User: The target is a BLUF domain-containing protein from Sphingorhabdus soli.

Target sequence: MRGTSMPIDSITYISTAATKIDGPVLDAILVVSRRNNARDGLSGMLIYDGVRFLQYLEGAAFEIDAALTRIRADERHRGLVVLARKGIERRQFGEWAMASRQTIGGESIADAVVDMTRDCDPTVAAELVSFARLRDAA

Starting minibinder sequence: SERREEYRRRLEEFAERARRGEYSRAQMLFQVYLIHGILHADSPRFDERIEELAGLIRAGDLEGLIAYLEELA

The two are predicted to dock like this:
């Protein structure tokens, strides 16, 4: 066999929070998300800008599919759209069940994503930063 | 209205750049998601319309996409 590990998939998706979420509620969402991701061998990041979630997940394809099913059914958001899905050669957030950032009035979303992706492969970082820059320009 | 004027401004800029090939399909979908949200964030049809718009992007139907966004203004 050429290798013993499963291929790694990644997805990036956007959704709209069902209601405005304050810090304590976001913390509770993150506790559950981190627990589920650790259980399922998923890693990634989440940005909440006061209106929308931008999320990146990576792991085994079947675990990503199962997570998407659960996430789409979650009533805390709506309008989930997968922006990108692709295979990757290595984990970009491997020590992070869910790296997170909440941008609070005035903080550039692009600056936050640049910081969070500092250790990512350049092409992965560029894609995520491009979404953040388009959001900041809006 | 102010929101409607912002919608049209954002759509016009998006259409101009998209026609010049400045966006990947992922970037187009992200922009369209934001534009749709300006006027339709609270619509009961928000999810349905996003899926229709995404379908037009996947089909490569840029002019159909722009026309639909104009219709939704």
């Amino acid at each position: 066999m050429r290798g013993t590990s499963m291929p790694i998939d990644s997805i990036t998706y956007i959704s709209t929070a069902a209601t405005k979420i304050d810090g304590p509620v976001l913390d509770a969402i993150l506790v559950v998300s981190r627990r589920n991701n650790a259980r399922d061998g998923l890693s990634g990041m989440l940005i909440y800008d006061g209106v929308r979630f931008l999320q990146y997940l990576e792991g085994a394809a079947f675990e990503i599919d199962a997570a998407l099913t659960r996430i789409r059914a979650d009533e805390r958001h709506r309008g989930l759209v997968v922006l990108a899905r692709k295979g990757i050669e290595r984990r970009q957030f491997g020590e992070w069940a869910m790296a997170s950032r909440q941008t609070i009035g005035g903080e550039s979303i692009a600056d936050a994503v640049v910081d969070m992706t500092r250790d990512c492969d350049p092409t992965v970082a560029a894609e995520l930063v491009s979404f953040a820059r388009l959001r900041d320009a809006a | 209205s102010e929101r409607r004027e912002e919608y049209r401004r954002r759509l016009e800029e998006f259409a101009e750049r998209a026609r010049r090939g400045e966006y990947s399909r992922a970037q187009m979908l992200f922009q369209v998601y934001l534009i749709h949200g300006i006027l339709h964030a609270d619509s009961p049809r928000f999810d349905e319309r996003i899926e229709e718009l995404a379908g037009l992007i996947r089909a490569g139907d840029l002019e159909g996409l722009i026309a639909y966004l104009e219709e939704l203004a």

Expert: Every structure and every effect on binding discussed here is a computational prediction, not a measurement.

User: What does A26P+G37H+I50V do to the starting binder?

Expert: It outperforms the start in silico and becomes the incumbent, the design to beat. In the binder's second helix, P26 keeps alanine's contact with target F131 and adds A84. Farther along, G37 only grazes target R52, whereas H37 hydrogen-bonds to both R52 and T16. In the third helix, V50 touches target V81 just as isoleucine does. The histidine's new bonds are a plausible source of the gain, but the mutations arrive together, so none can take the credit.

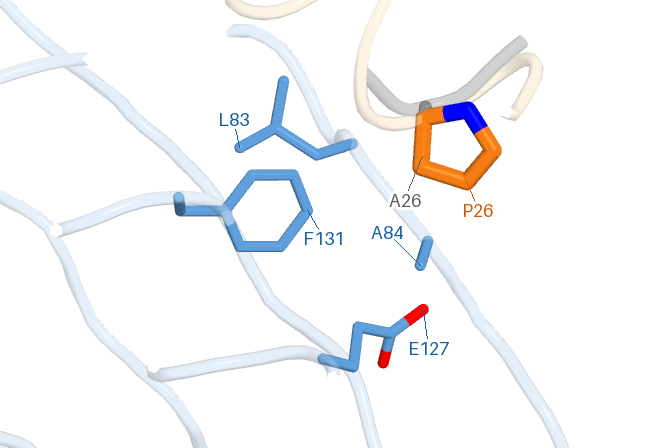
A26P is shown near target L83, A84, E127 and F131, with the old side chain gray, the new one orange and target residues blue. In every panel, a dashed line is a polar contact in that particular model; the text goes by what most predictions agree on, which may be fewer bonds.

User: How does Y33F+L34I+A41F compare with that incumbent?

Expert: Predicted binding is greatly reduced. F33 keeps the tyrosine's contacts with target I14, S15, R52, G79 and V81, but without a hydroxyl it loses the hydrogen bonds to T16 and the G79 backbone. I34 still touches target R52 but gives up R135. In the binder's loop, F41 retains a backbone bond to target R78 and adds contact with T16 and R78. Binder P26, Q27 and Q31 also lose interactions. The missing hydroxyl is a suspect, though this candidate cannot isolate it.

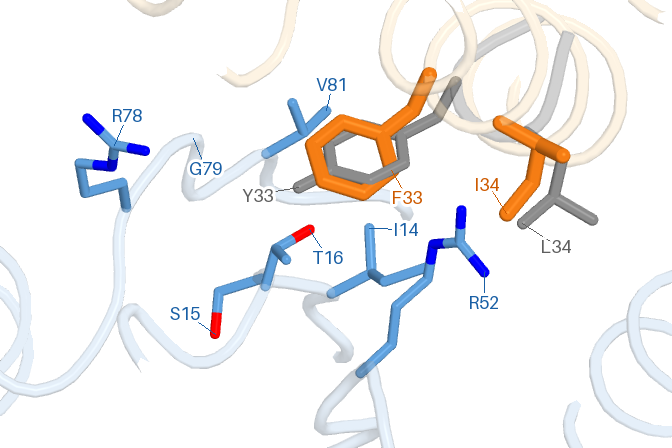
Y33F and L34I are shown with target I14, S15, T16, R52, R78, G79 and V81.

User: What about L34Q alone, in the second helix?

Expert: This candidate underperforms in silico. Leucine lies against target R52 and R135, while glutamine keeps only R135. Binder H37 also loses its bond to target T16, and P26 its contact with A84. Arginine has a hydrocarbon stem beneath its charged tip, and leucine's nonpolar shape may suit those stems better than an amide does.

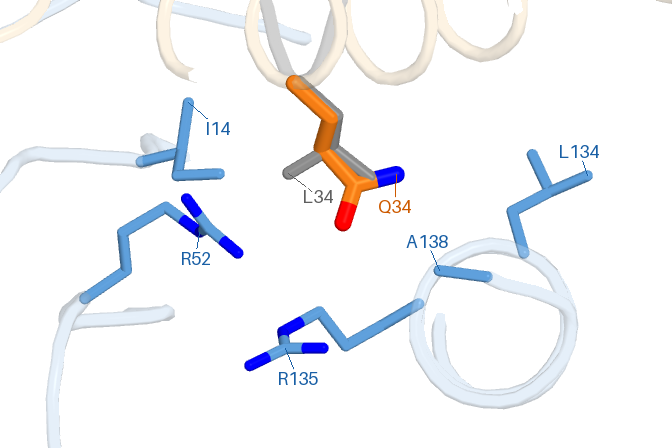
L34Q is shown with target I14, R52, L134, R135 and A138.

User: And Y33F by itself?

Expert: It falls far below the incumbent in silico, and the prediction yields no reliable binding arrangement, so its contacts cannot be read. Only the hydroxyl has been removed. That suggests the tyrosine's hydrogen bonds, to target T16 and to the backbone of T16 and G79, are central to positioning the binder.

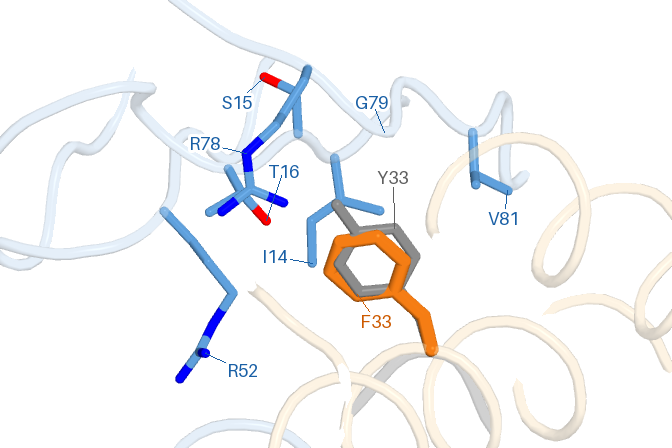
Y33F is shown with target I14, S15, T16, R52, R78, G79 and V81.

User: What happens with F30Q+L34E+H37V, all in the second helix?

Expert: Predicted binding drops sharply. F30 nestles among target I14, L83, F131, L134 and R135; glutamine bonds to the F131 backbone but loses I14 and R135. E34 replaces leucine's nonpolar contacts with salt bridges to target R52 and R135. V37 cannot make histidine's hydrogen bonds and only brushes target T16 and R52, and binder D47 loses its bond to the G79 backbone. The blame cannot be divided, but the new salt bridges do not rescue the combination.

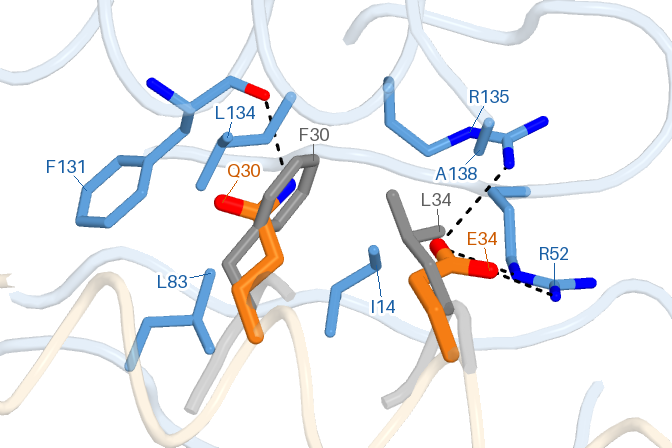
F30Q and L34E are shown with target I14, R52, L83, F131, L134, R135 and A138.

User: How does H37E fare?

Expert: Predicted binding is reduced. The contacts look reasonable: glutamate keeps a hydrogen bond to target T16 and forms a salt bridge with R52, and binder F46 gains contact with target R78. What goes is the histidine ring's close fit against T16. That fit may matter, or the cost of stripping water from a carboxylate may offset the charge pairing.

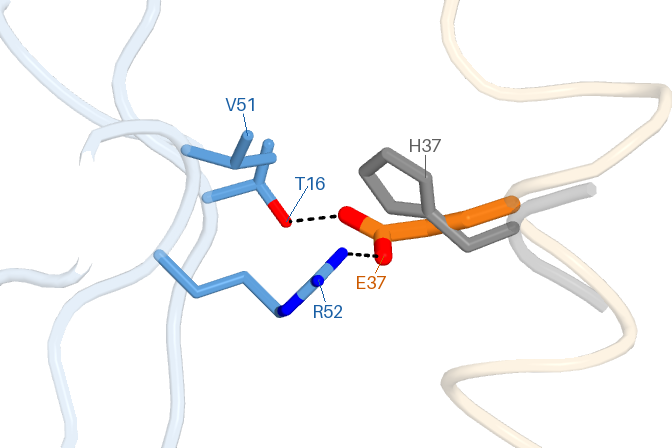
H37E is shown with target T16, V51 and R52.

User: What does Q27S do, near the start of that helix?

Expert: It underperforms the incumbent in silico. Glutamine hydrogen-bonds to target S130 and rests against L134, both on a target helix. Serine makes only glancing contact with S130, F131 and L134. It is polar too, but probably too short to bridge the gap.

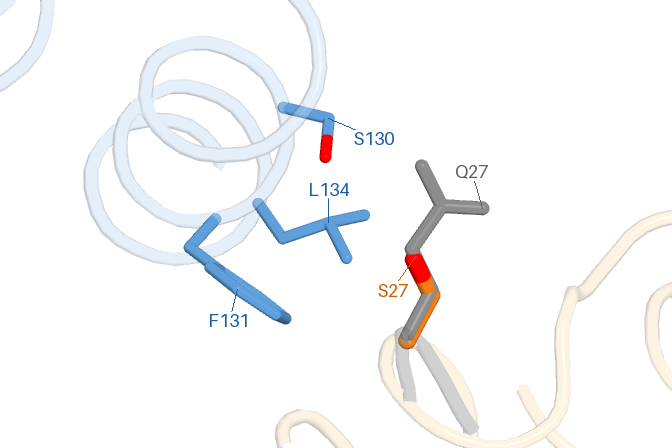
Q27S is shown with target S130, F131 and L134.

User: How does the binder respond to Y33I?

Expert: Predicted binding is much reduced, and no trustworthy placement on the target emerges. Isoleucine has neither the ring that lies against target I14, S15, R52, G79 and V81 nor the hydroxyl that bonds to T16 and G79. As with phenylalanine, hydrophobic character alone appears insufficient.

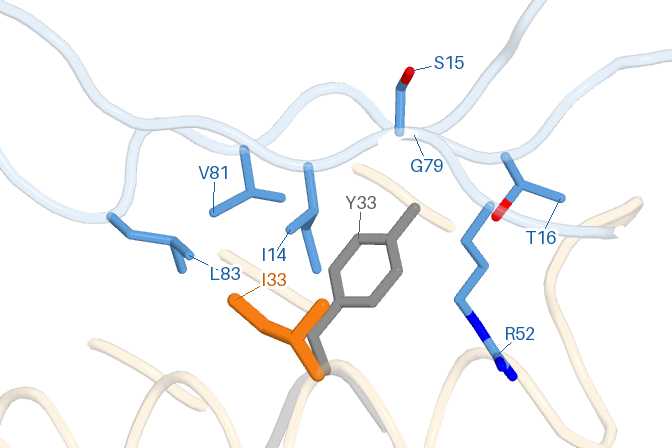
Y33I is shown with target I14, S15, T16, R52, G79, V81 and L83.

User: What is the result of Q31V, also in the second helix?

Expert: Predicted binding is improved, and this candidate becomes the incumbent, adding V31 to P26, H37 and V50. Both glutamine and valine touch target L134, so no new partner explains the gain. A reasonable inference is that a nonpolar side chain suits that leucine better than an amide making no hydrogen bond to the target.

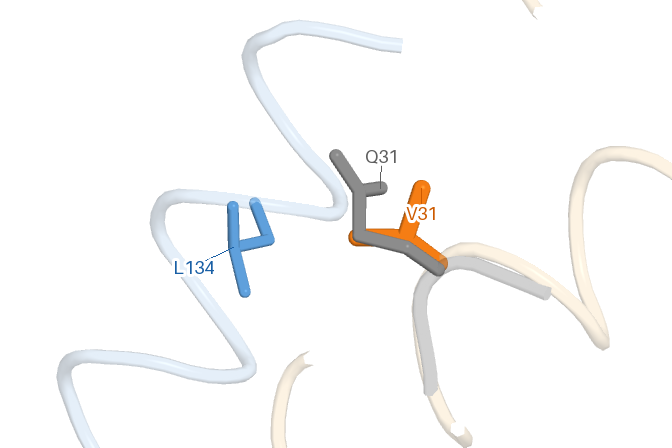
Q31V is shown beside target L134.

User: And E13A, in the binder's first helix?

Expert: Predicted binding is essentially unchanged, and the incumbent keeps E13. Neither glutamate nor alanine makes lasting contact with the target, which fits a position outside the interface.

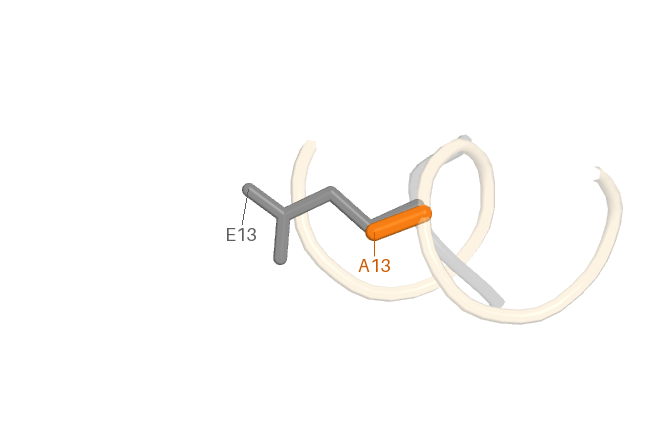
E13A is shown with no target residue close enough to draw.

User: What about V50K, in the third helix?

Expert: It underperforms by a wide margin in silico. Lysine still touches target V81, as valine does, while binder P26 loses target A84. Those changes hardly explain so large a drop. Possibly a charge is costly beside the nonpolar V81, and target R72 nearby could repel it.

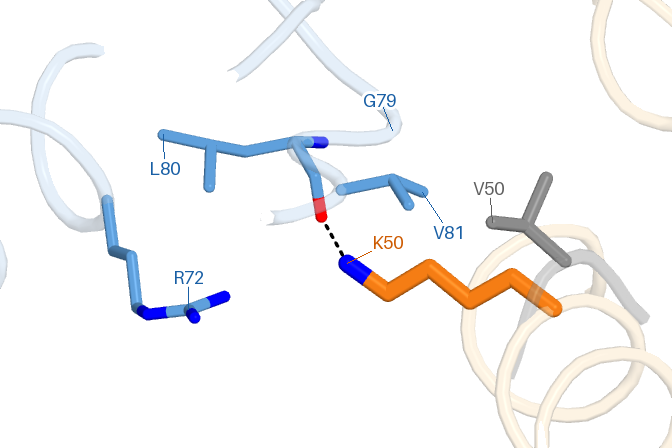
V50K is shown with target R72, G79, L80 and V81.

User: What if P26A restores the starting residue?

Expert: The candidate is about level with the incumbent in silico, so P26 stays. Proline here touches target L83, A84 and F131, and alanine only F131. The extra contacts seem to add little, which hints that the first candidate's gain owes more to H37, V50 or both.

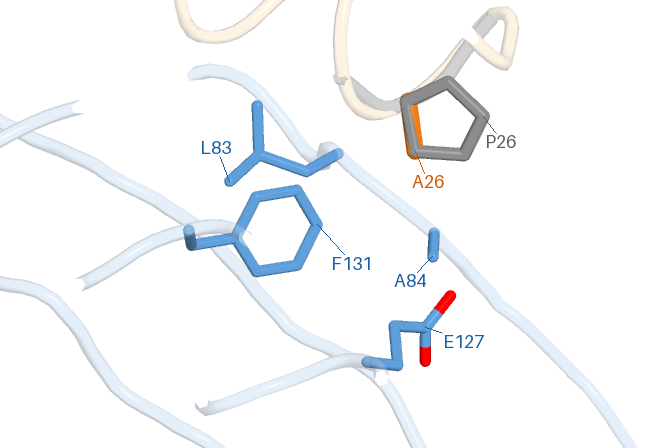
P26A is shown with target L83, A84, E127 and F131.

User: How does Y33M compare?

Expert: Predicted binding is heavily reduced. Methionine reaches target I14 and V81 but loses S15, R52 and G79, along with all the tyrosine's hydrogen bonds. Binder H37 also parts from target T16. New contacts, from binder H37, F46 and V50 to target V51, R78 and G79 respectively, do not compensate. Every replacement tried for Y33 lacks its hydroxyl, and every one fares far worse.

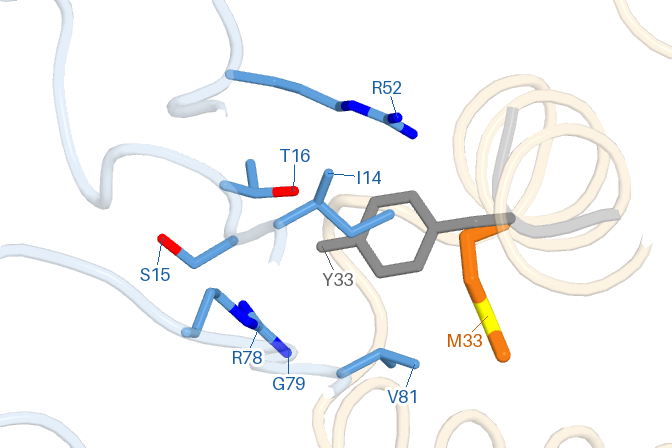
Y33M is shown with target I14, S15, T16, R52, R78, G79 and V81.

User: What does H37D give?

Expert: It greatly underperforms in silico. Histidine lies against target T16 and R52 and hydrogen-bonds to both, whereas aspartate keeps only a salt bridge with R52. The longer glutamate still bonds to T16 and costs less, although against an earlier incumbent. Reaching T16 therefore seems to matter, and charge pairing with R52 looks a poor substitute.

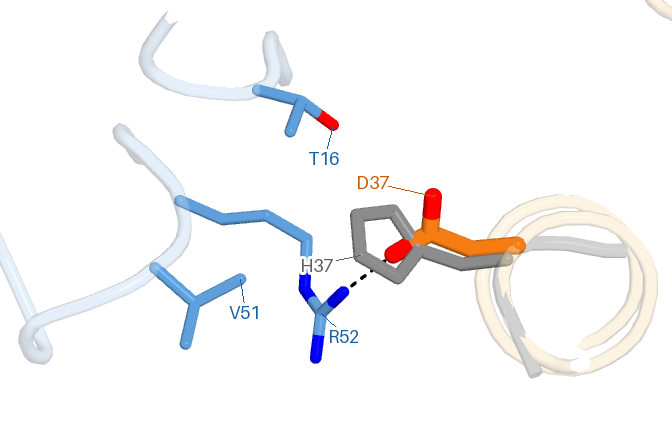
H37D is shown with target T16, V51 and R52.

User: What is the effect of F30S?

Expert: Predicted binding is reduced. Serine retains target L83 but loses I14, F131, L134 and R135, and a new bond from binder R58 to the target's V82 backbone does not make up for it. The phenyl ring probably fills a largely hydrophobic space between the target's strands and helix that a small polar residue leaves open.

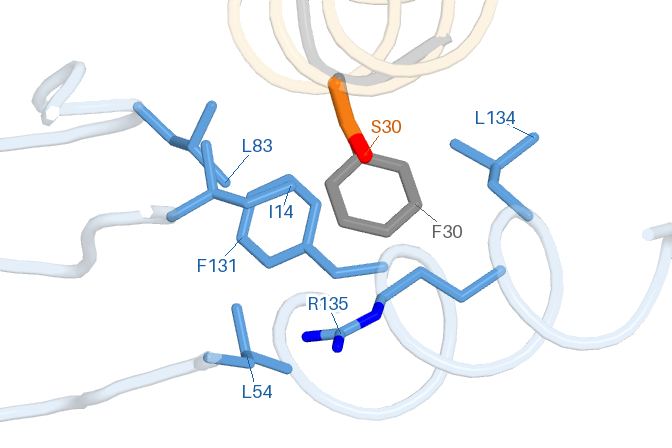
F30S is shown with target I14, L54, L83, F131, L134 and R135.

User: How does V31I do?

Expert: It outperforms the incumbent in silico and replaces it. Isoleucine touches target L134 as valine does, and its extra carbon may cover that leucine more fully. Elsewhere, binder R58 gains a hydrogen bond to the target's V82 backbone while binder L29 loses target V81, so the cause may not be purely local.

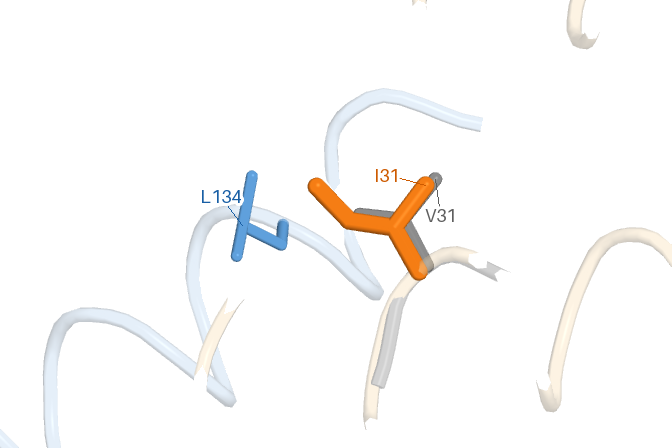
V31I is shown beside target L134.

User: And I31A?

Expert: Predicted binding is reduced, so I31 stays. Alanine no longer holds steady contact with target L134, and binder D47 sits less closely against target G79. Together with the glutamine and valine results, this suggests that the position needs both nonpolar character and enough reach.

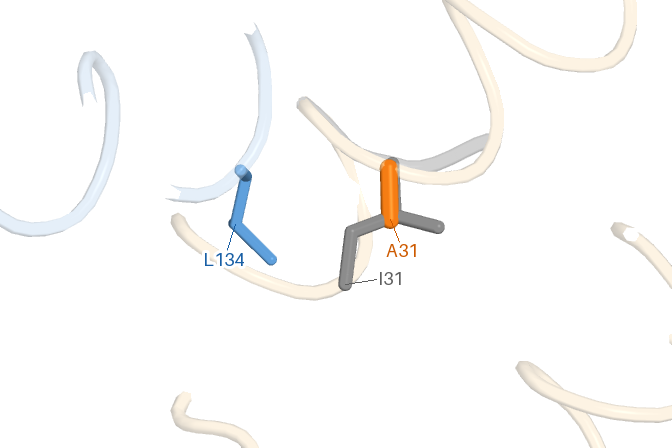
I31A is shown beside target L134.

User: Which design is best overall, and what does this target want from a binder?

Expert: The best is the V31I candidate, which carries A26P+Q31I+G37H+I50V relative to the start. It far outperforms the start in silico, and its interface is predicted with confidence.

Final sequence: SERREEYRRRLEEFAERARRGEYSRPQMLFIVYLIHHILHADSPRFDERVEELAGLIRAGDLEGLIAYLEELA

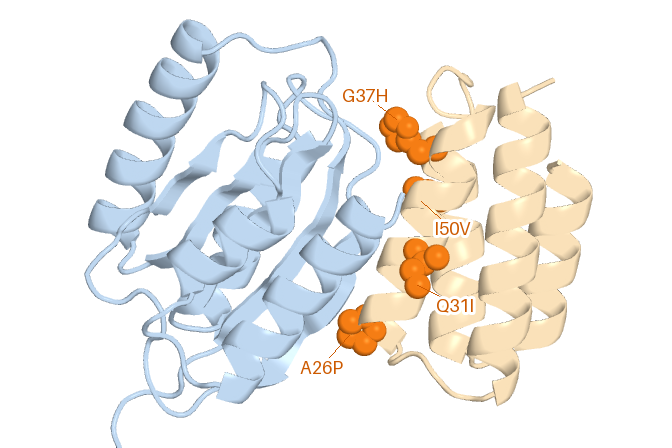
The final complex is shown with the target pale blue, the binder pale orange and side chains that differ from the start as orange spheres.

The predictions favor an interface carried mainly by the binder's second helix. Above all they favor tyrosine at 33, with its ring against the target's strands and its hydroxyl bonded to T16 and G79. Histidine is preferred at 37, engaging target T16 and R52, and glutamine at 27, long enough to reach target S130.

Around these polar anchors they favor hydrophobic side chains: phenylalanine at 30 among target I14, L83, F131 and L134, isoleucine at 31 against L134, leucine at 34 along R52 and R135, and a nonpolar residue such as valine at 50 beside V81. Binder positions 13 and 26 tolerate alanine. Binder A41 and D47 bond to target R78 in the final model, but their importance is not tested separately.

The predictions disfavor losing the Y33 hydroxyl, shrinking binder residues 27, 30 or 31 to serine or alanine, and placing glutamine at 34 or lysine at 50. They also disfavor acidic residues at 37: despite the target's arginines, no mutation that pairs a new negative charge with them improves predicted binding.